Changing an antibody Fv against Rpo11

An arginine in a target loop stood out at this site, hydrogen-bonded to the antibody's light-chain backbone and pressed against one of its tyrosines. The target was DNA-directed RNA polymerase subunit Rpo11, and the surrounding surface was rich in charged residues. All structures and binding outcomes here were computed, and none was measured.

Target sequence: MNLKVLKKTEDELRIEFEGERHTLLNLLRSELLEDERVVIATYDAKFPIMDNPVFRLKTRGVDPLDVIRDASARIADLCDEFLREYEEAVR

Starting Fv: VH: EVKLVESGPELKKPGETVKISCKASGFTFTDGYMNWVKQAPGKGLKWMGWIDTETGKPTYADDFKGRFAFSLETSASTAYLQINNLKNEDTATYFCARGASNSTLMAYWGQGTTLTVSS VL: DIVMTQAPATLSVTPGDRVSLSCRASQSIYRALYWYQQKSHESPRLLLKYASESLSGIPSRFSGSGSGSDFTLTINSVEPEDVGMYYCQNLYRLPYTFGGGTKLEIK

Predicted starting complex, target first:
Amino acid sequence: MNLKVLKKTEDELRIEFEGERHTLLNLLRSELLEDERVVIATYDAKFPIMDNPVFRLKTRGVDPLDVIRDASARIADLCDEFLREYEEAVR
Amino acid sequence: EVKLVESGPELKKPGETVKISCKASGFTFTDGYMNWVKQAPGKGLKWMGWIDTETGKPTYADDFKGRFAFSLETSASTAYLQINNLKNEDTATYFCARGASNSTLMAYWGQGTTLTVSS
Amino acid sequence: DIVMTQAPATLSVTPGDRVSLSCRASQSIYRALYWYQQKSHESPRLLLKYASESLSGIPSRFSGSGSGSDFTLTINSVEPEDVGMYYCQNLYRLPYTFGGGTKLEIK
């Protein structure tokens, strides 16, 4: 997977992805959409014409990279919670 | 160079209105957020809210919903803070602050505008 | 609203001291915390972003640590020009609240 940053401003980030990480990107988008600091979290992978998907994140004035870092940390917390619940359930 | 220059000191009476300006230069005005911060004499910083410089949509912290209005004059690269029906507790220094295109919220600050409201 | 609590309110030190300023959030803000310095009669200056990230033009004696709800600003060797107020700010959830500040002064 290769990344190309197309645009970065104080509240917007656009990244072109080469190679497919749909599961990770969908999970990240889902977490970002739950974040009140996020205005737009989308990616265009709609057409089979072999265009690389472009991920777009626009935030409410907070650095989009920091918002992604926070979302990634929440995903890690969710994974840890699943492990605890699984361990309790199979005890 | 990136600069935020605020209007000069204001002396007002209760019930009056004040409009503080913040003129930006050295960067693209319309792709960020202008923050407003209050600092009462001898007190800490209090985030008042911001205005989206692209859309003109303001967001206010709860304590600043009502008498406070953020606005823009995009052609002059200027943001405004208006305070209506002034009260003595509005006596403070008011800062404008924003980030630049490489993204740090409130990396750049105006020099502050001192407002004194006294009977 | 997320409440940011800073301690101590005042810290009196000797030049060369290593000092630590505390900032605690009322809920986890992960690492979405910024530190500011405000010298007397000046505008605030951003010292560190995202809990610990250095900025160009900020002396290396300033460092940050912590995540979740407990954060620390450390000044490795205090200099006389470091006198002033230090504020932390939540950038995780609106409103982006500041802490009450810590005053650093020289004995």

Numbering runs sequentially along each chain, making that arginine target Arg37. Antibody residues are marked heavy or light. Each mutant was made from, and compared with, the best design so far, called the parent.

1. Light alanine 32, in CDR-L1, only grazed target Arg37 and Asp70. Changing it to valine gave what was predicted to be a far worse binder. No reliable complex emerged, so there were no new contacts to inspect. A branched, nonpolar side chain may have fitted poorly beside these charged groups.

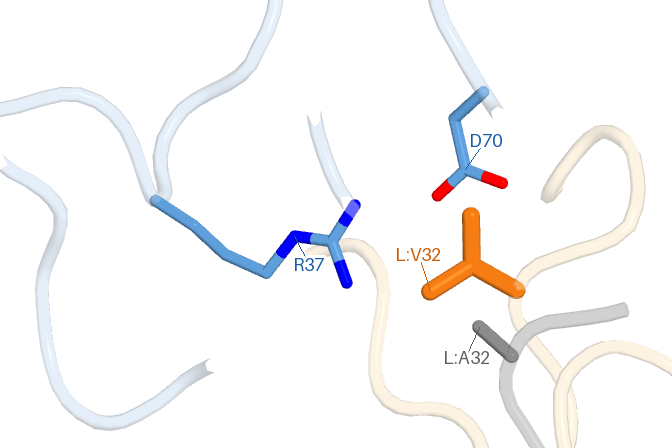
Light alanine 32 to valine near target Arg37 and Asp70, with the old side chain gray, the new one orange and target residues blue. Here and below, any dashes link polar atoms that lie close in one sampled model; the text goes by what most predictions agree on, which may be fewer bonds.

2. This mutant combined light tyrosine 30 to histidine with light lysine 49 to histidine. The CDR-L1 tyrosine had rested on target Ala73 and Arg74 and hydrogen-bonded to Asp77, while the framework lysine had formed a salt bridge with target Asp63. The computed call: far worse. The antibody could not be placed with confidence. Histidine is shorter than either residue and mostly uncharged, so either change could have been responsible.

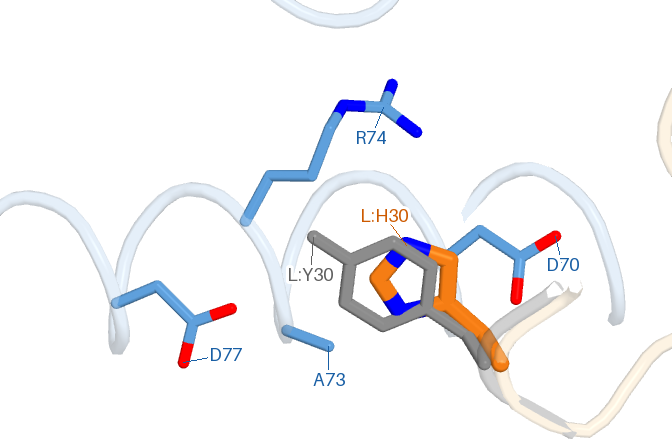
Light tyrosine 30 to histidine, with target Asp70, Ala73, Arg74 and Asp77.

3. Light leucine 94, in CDR-L3, made a backbone hydrogen bond to target Glu36. Changing it to arginine left the predicted hold much looser than the parent's, with no dependable binding geometry. A backbone bond needs no particular side chain, so the trouble may have been added length or charge near target Arg60.

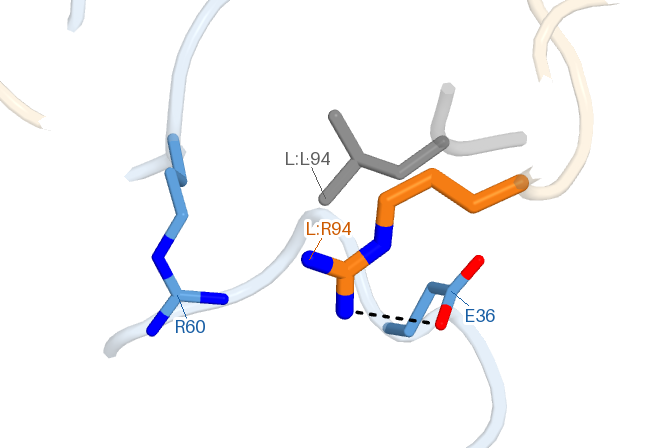
Light leucine 94 to arginine, with target Glu36 and Arg60.

4. Light alanine 32 to serine revisited the faint contact with target Arg37 and Asp70. The prediction was a better binder, and this mutant became the parent. Serine hydrogen-bonded to both target residues. Its small hydroxyl can both donate and accept, which probably suited a charged niche where valine offered only nonpolar bulk.

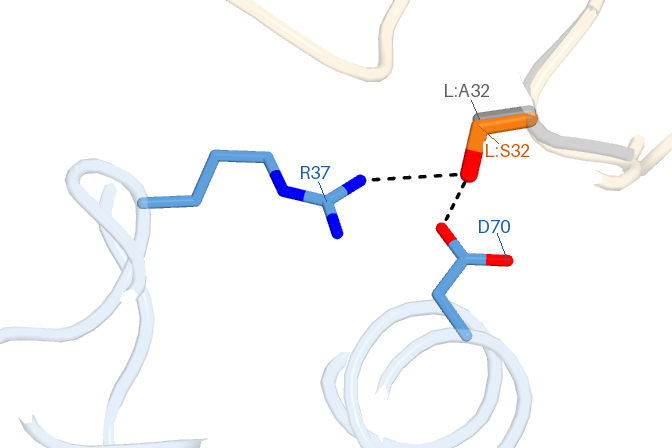
Light alanine 32 to serine, with target Arg37 and Asp70.

5. Light tyrosine 30 to histidine came together with light leucine 94 to arginine. The tyrosine had contacted target Ala73, Arg74 and Asp77, and the leucine's backbone had bonded to target Glu36. The predicted verdict: far worse. No trustworthy complex was found. The arginine had been damaging alone, so this mutant said little about the histidine.

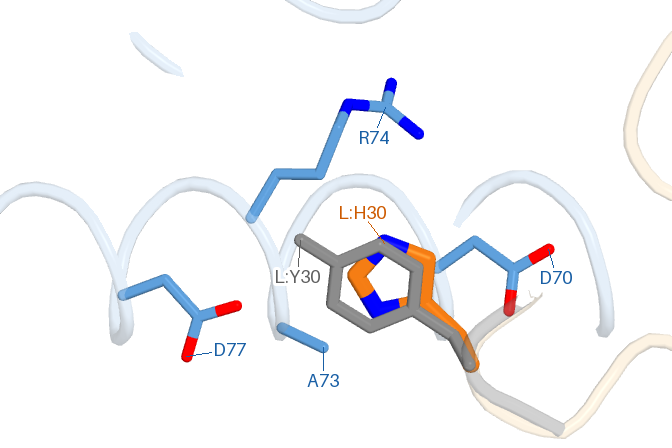
Light tyrosine 30 to histidine, overlaid on the parent's pose, with target Asp70, Ala73, Arg74 and Asp77.

6. Heavy tyrosine 33, in CDR-H1, lay against target Arg60 and Gly61. Changing it to phenylalanine greatly loosened the modelled grip and left the antibody's placement uncertain. Only a hydroxyl had gone, and the parent's packing contacts did not explain so large a loss.

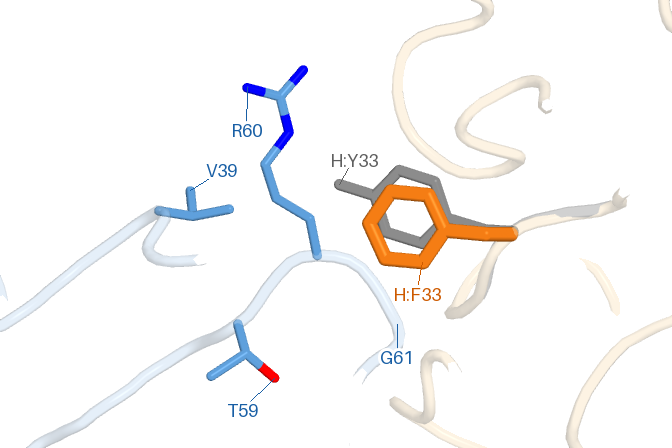
Heavy tyrosine 33 to phenylalanine, overlaid on the parent's pose, with target Val39, Thr59, Arg60 and Gly61.

7. Light tyrosine 92, in CDR-L3, packed against target Arg37 and Asp70 and hydrogen-bonded to Arg74, while its backbone bonded to Arg37. With glutamate in its place, the mutant was expected to bind far worse. No convincing arrangement emerged. Nearby arginines might seem to invite an acid, but the change removed the ring and probably put negative charge beside target Asp70.

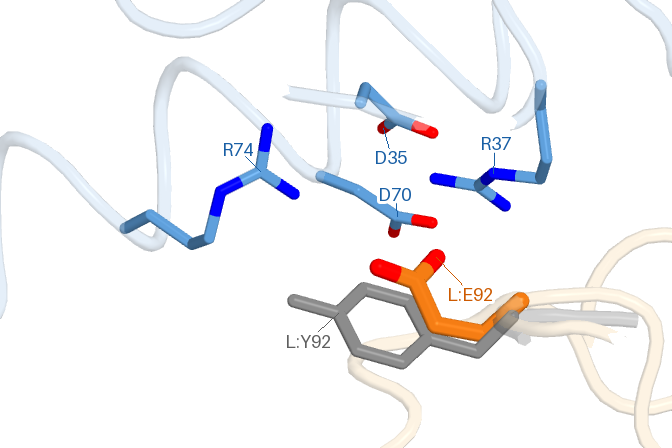
Light tyrosine 92 to glutamate, overlaid on the parent's pose, with target Asp35, Arg37, Asp70 and Arg74.

8. Light tyrosine 30 to alanine changed the side chain that met target Ala73, Arg74 and Asp77. The computed call: worse. Alanine merely brushed target Asp70, and the antibody shifted, losing the packing of heavy Tyr33 on target Arg60 and of light Tyr92 on target Asp70. The ring had probably helped seat the Fv against the target helix.

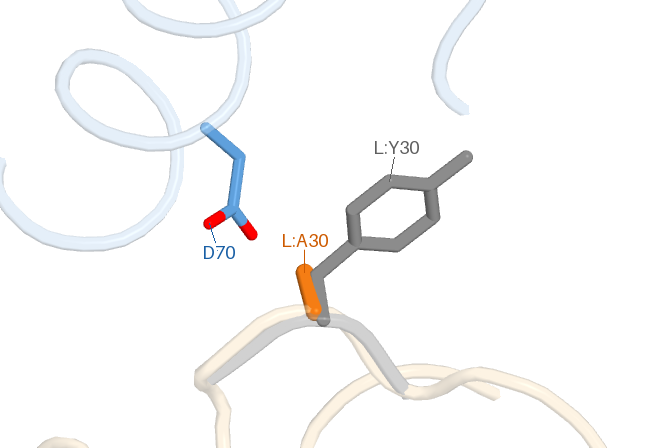
Light tyrosine 30 to alanine near target Asp70, with the parent overlaid on the new pose.

9. Light tyrosine 34, in CDR-L1, hydrogen-bonded to target Asp66. Changing it to phenylalanine left the predicted hold far looser, and the complex could not be modelled reliably. Removing the hydroxyl may have left that carboxylate facing a nonpolar ring without its partner.

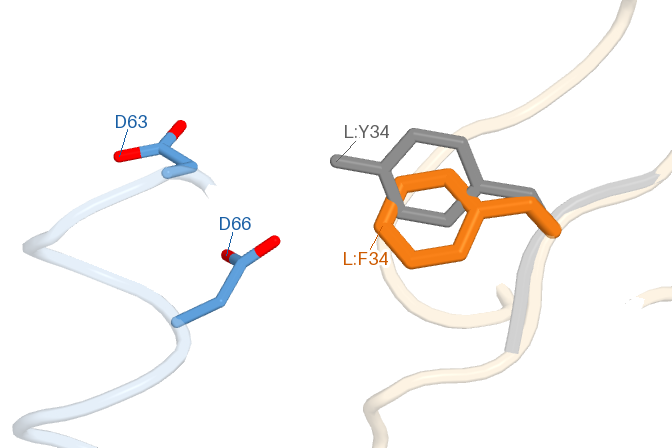
Light tyrosine 34 to phenylalanine, overlaid on the parent's pose, with target Asp63 and Asp66.

10. Heavy aspartate 31 to histidine, in CDR-H1, accompanied heavy tryptophan 50 to leucine, in CDR-H2. The aspartate had made no consistent contact, and the tryptophan had leaned on target Arg60. This was predicted to be a better binder, and both changes passed into the new parent. Leucine kept the packing, while histidine lightly touched target Thr9, Glu10 and Asp11. Heavy Tyr33 gained packing against target Asp11 and Thr59, plus a hydrogen bond to the latter's backbone. Removing an acid near an acidic loop may have helped, as may the room freed by leucine, but neither change was tested alone.

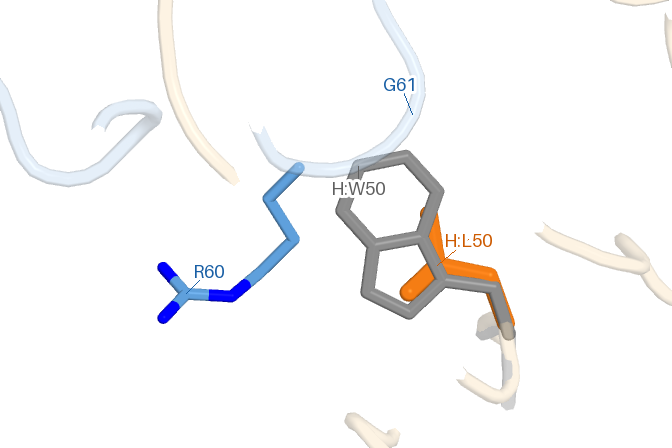
Heavy tryptophan 50 to leucine near target Arg60 and Gly61, with the earlier binder overlaid on the new pose.

11. Light tyrosine 30, still resting on target Ala73 and Arg74 and bonded to Asp77, was changed to phenylalanine. The predicted verdict: about the same, so the parent stayed. The ring kept its packing without the hydrogen bond, and light Arg93 gained a salt bridge to target Glu36. Set beside the alanine result, this suggested that the ring mattered more than its hydroxyl.

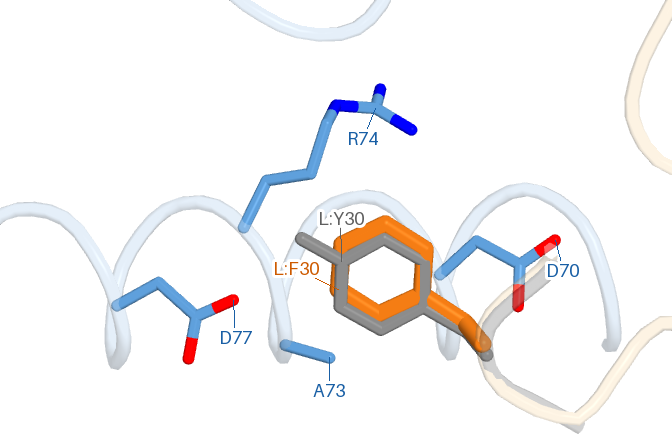
Light tyrosine 30 to phenylalanine, with target Asp70, Ala73, Arg74 and Asp77.

12. Heavy alanine 100 to asparagine, in CDR-H3, was paired with light leucine 94 to tyrosine. The alanine had grazed target Glu10, and the leucine's backbone had bonded to target Glu36. Together the changes left the modelled hold looser. Both contacts survived and tyrosine added packing on target Arg60, but heavy Tyr33 lost its contacts with target Thr59. The larger ring may have disturbed that neighborhood, although the asparagine could also have contributed.

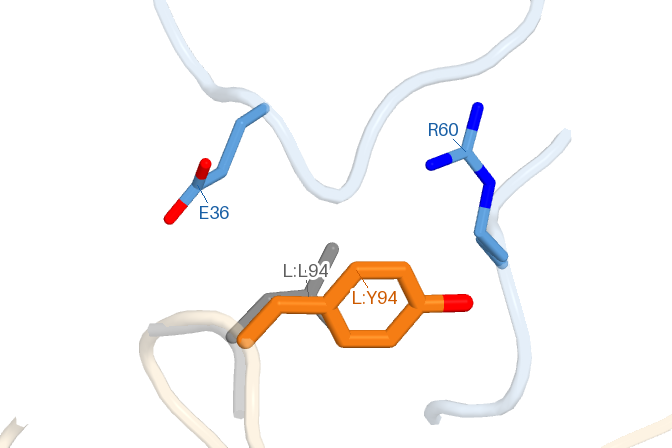
Light leucine 94 to tyrosine, with target Glu36 and Arg60.

13. Heavy glycine 99, in CDR-H3, made a backbone hydrogen bond to target Glu10. Changing it to leucine gave a better predicted binder, which became the parent. Leucine itself made no lasting target contact. However, heavy Ala100 now packed against target Val62, while heavy Asn102 packed against target Lys8 and heavy Ser103 hydrogen-bonded to it. Heavy Tyr33 lost its contacts with target Thr59, and heavy Leu105 its packing on target Gly61. Replacing flexible glycine probably acted indirectly, by reshaping or steadying the loop.

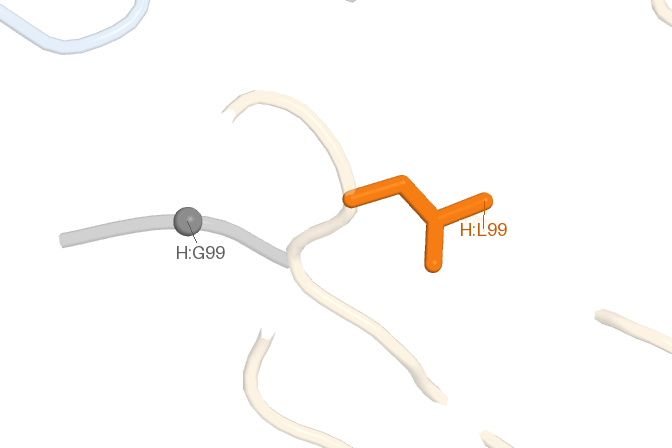
Heavy glycine 99 to leucine, with the earlier binder overlaid on the new pose and no target residue close enough to draw.

14. Light tyrosine 92 to threonine changed the residue contacting target Arg37, Asp70 and Arg74. The computed call: worse. Threonine kept only the backbone bond to target Arg37, though light Arg93 gained packing on target Glu36. It presumably lacked the ring's reach and broad face, while avoiding the negative charge that glutamate had brought.

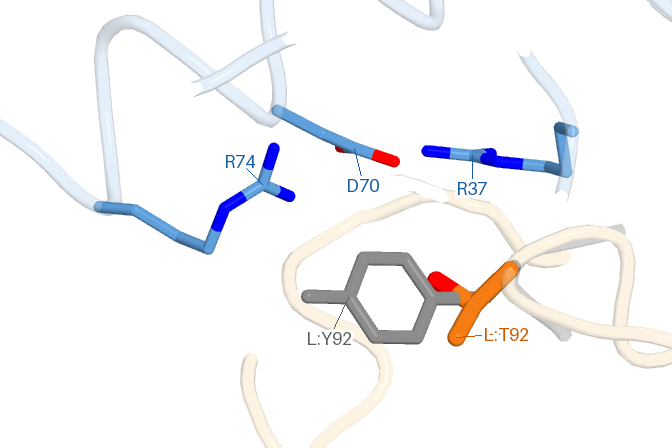
Light tyrosine 92 to threonine, with target Arg37, Asp70 and Arg74.

15. Light tyrosine 50, in CDR-L2, lay against target Asp66 and Arg69 and hydrogen-bonded to Asp70. Changing it to leucine left the predicted grip much looser. Leucine kept the packing but not the hydrogen bond, and heavy Asn102 and Ser103 lost their contacts with target Lys8. Nonpolar packing alone seemed insufficient on this charged helix.

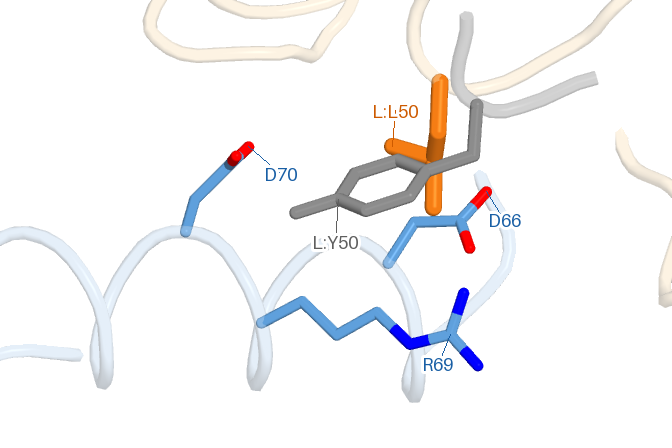
Light tyrosine 50 to leucine, with target Asp66, Arg69 and Asp70.

The best design overall was mutant 13, carrying light alanine 32 to serine, heavy aspartate 31 to histidine, heavy tryptophan 50 to leucine and heavy glycine 99 to leucine. Its interface was modelled with confidence, and it was predicted to bind far better than the starting Fv.

Final Fv: VH: EVKLVESGPELKKPGETVKISCKASGFTFTHGYMNWVKQAPGKGLKWMGLIDTETGKPTYADDFKGRFAFSLETSASTAYLQINNLKNEDTATYFCARLASNSTLMAYWGQGTTLTVSS VL: DIVMTQAPATLSVTPGDRVSLSCRASQSIYRSLYWYQQKSHESPRLLLKYASESLSGIPSRFSGSGSGSDFTLTINSVEPEDVGMYYCQNLYRLPYTFGGGTKLEIK

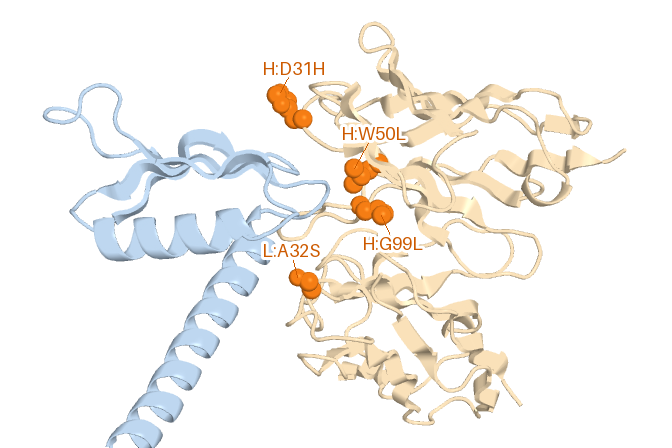
The final complex, with the target pale blue, the binder pale orange and side chains that differ from the start as orange spheres.

Along the target helix, the predictions favored aromatic rings and well-placed hydroxyls. Light positions 50 and 92 did best as tyrosines, which combined packing with hydrogen bonds, whereas light 30 accepted tyrosine or phenylalanine. Light 32 favored a small polar serine bridging target Arg37 and Asp70. Light 34 and heavy 33 preferred tyrosine to phenylalanine, although neither showed a hydrogen bond to the target in the final model.

On the heavy side, the predictions favored leucine over glycine at 99, probably for loop shape, and histidine 31 with leucine 50 as a pair. Salt bridges joined heavy Arg98 to target Glu10, heavy Asp52 and Glu54 to target Lys58, light Lys49 to target Asp63 and Asp66, and light Glu53 to target Arg69, though none was tested alone. The predictions argued against removing the light-chain rings at the interface, adding nonpolar bulk at light 32, or placing an acid at light 92. At light 94 they disfavored arginine, and possibly other side chains larger than leucine.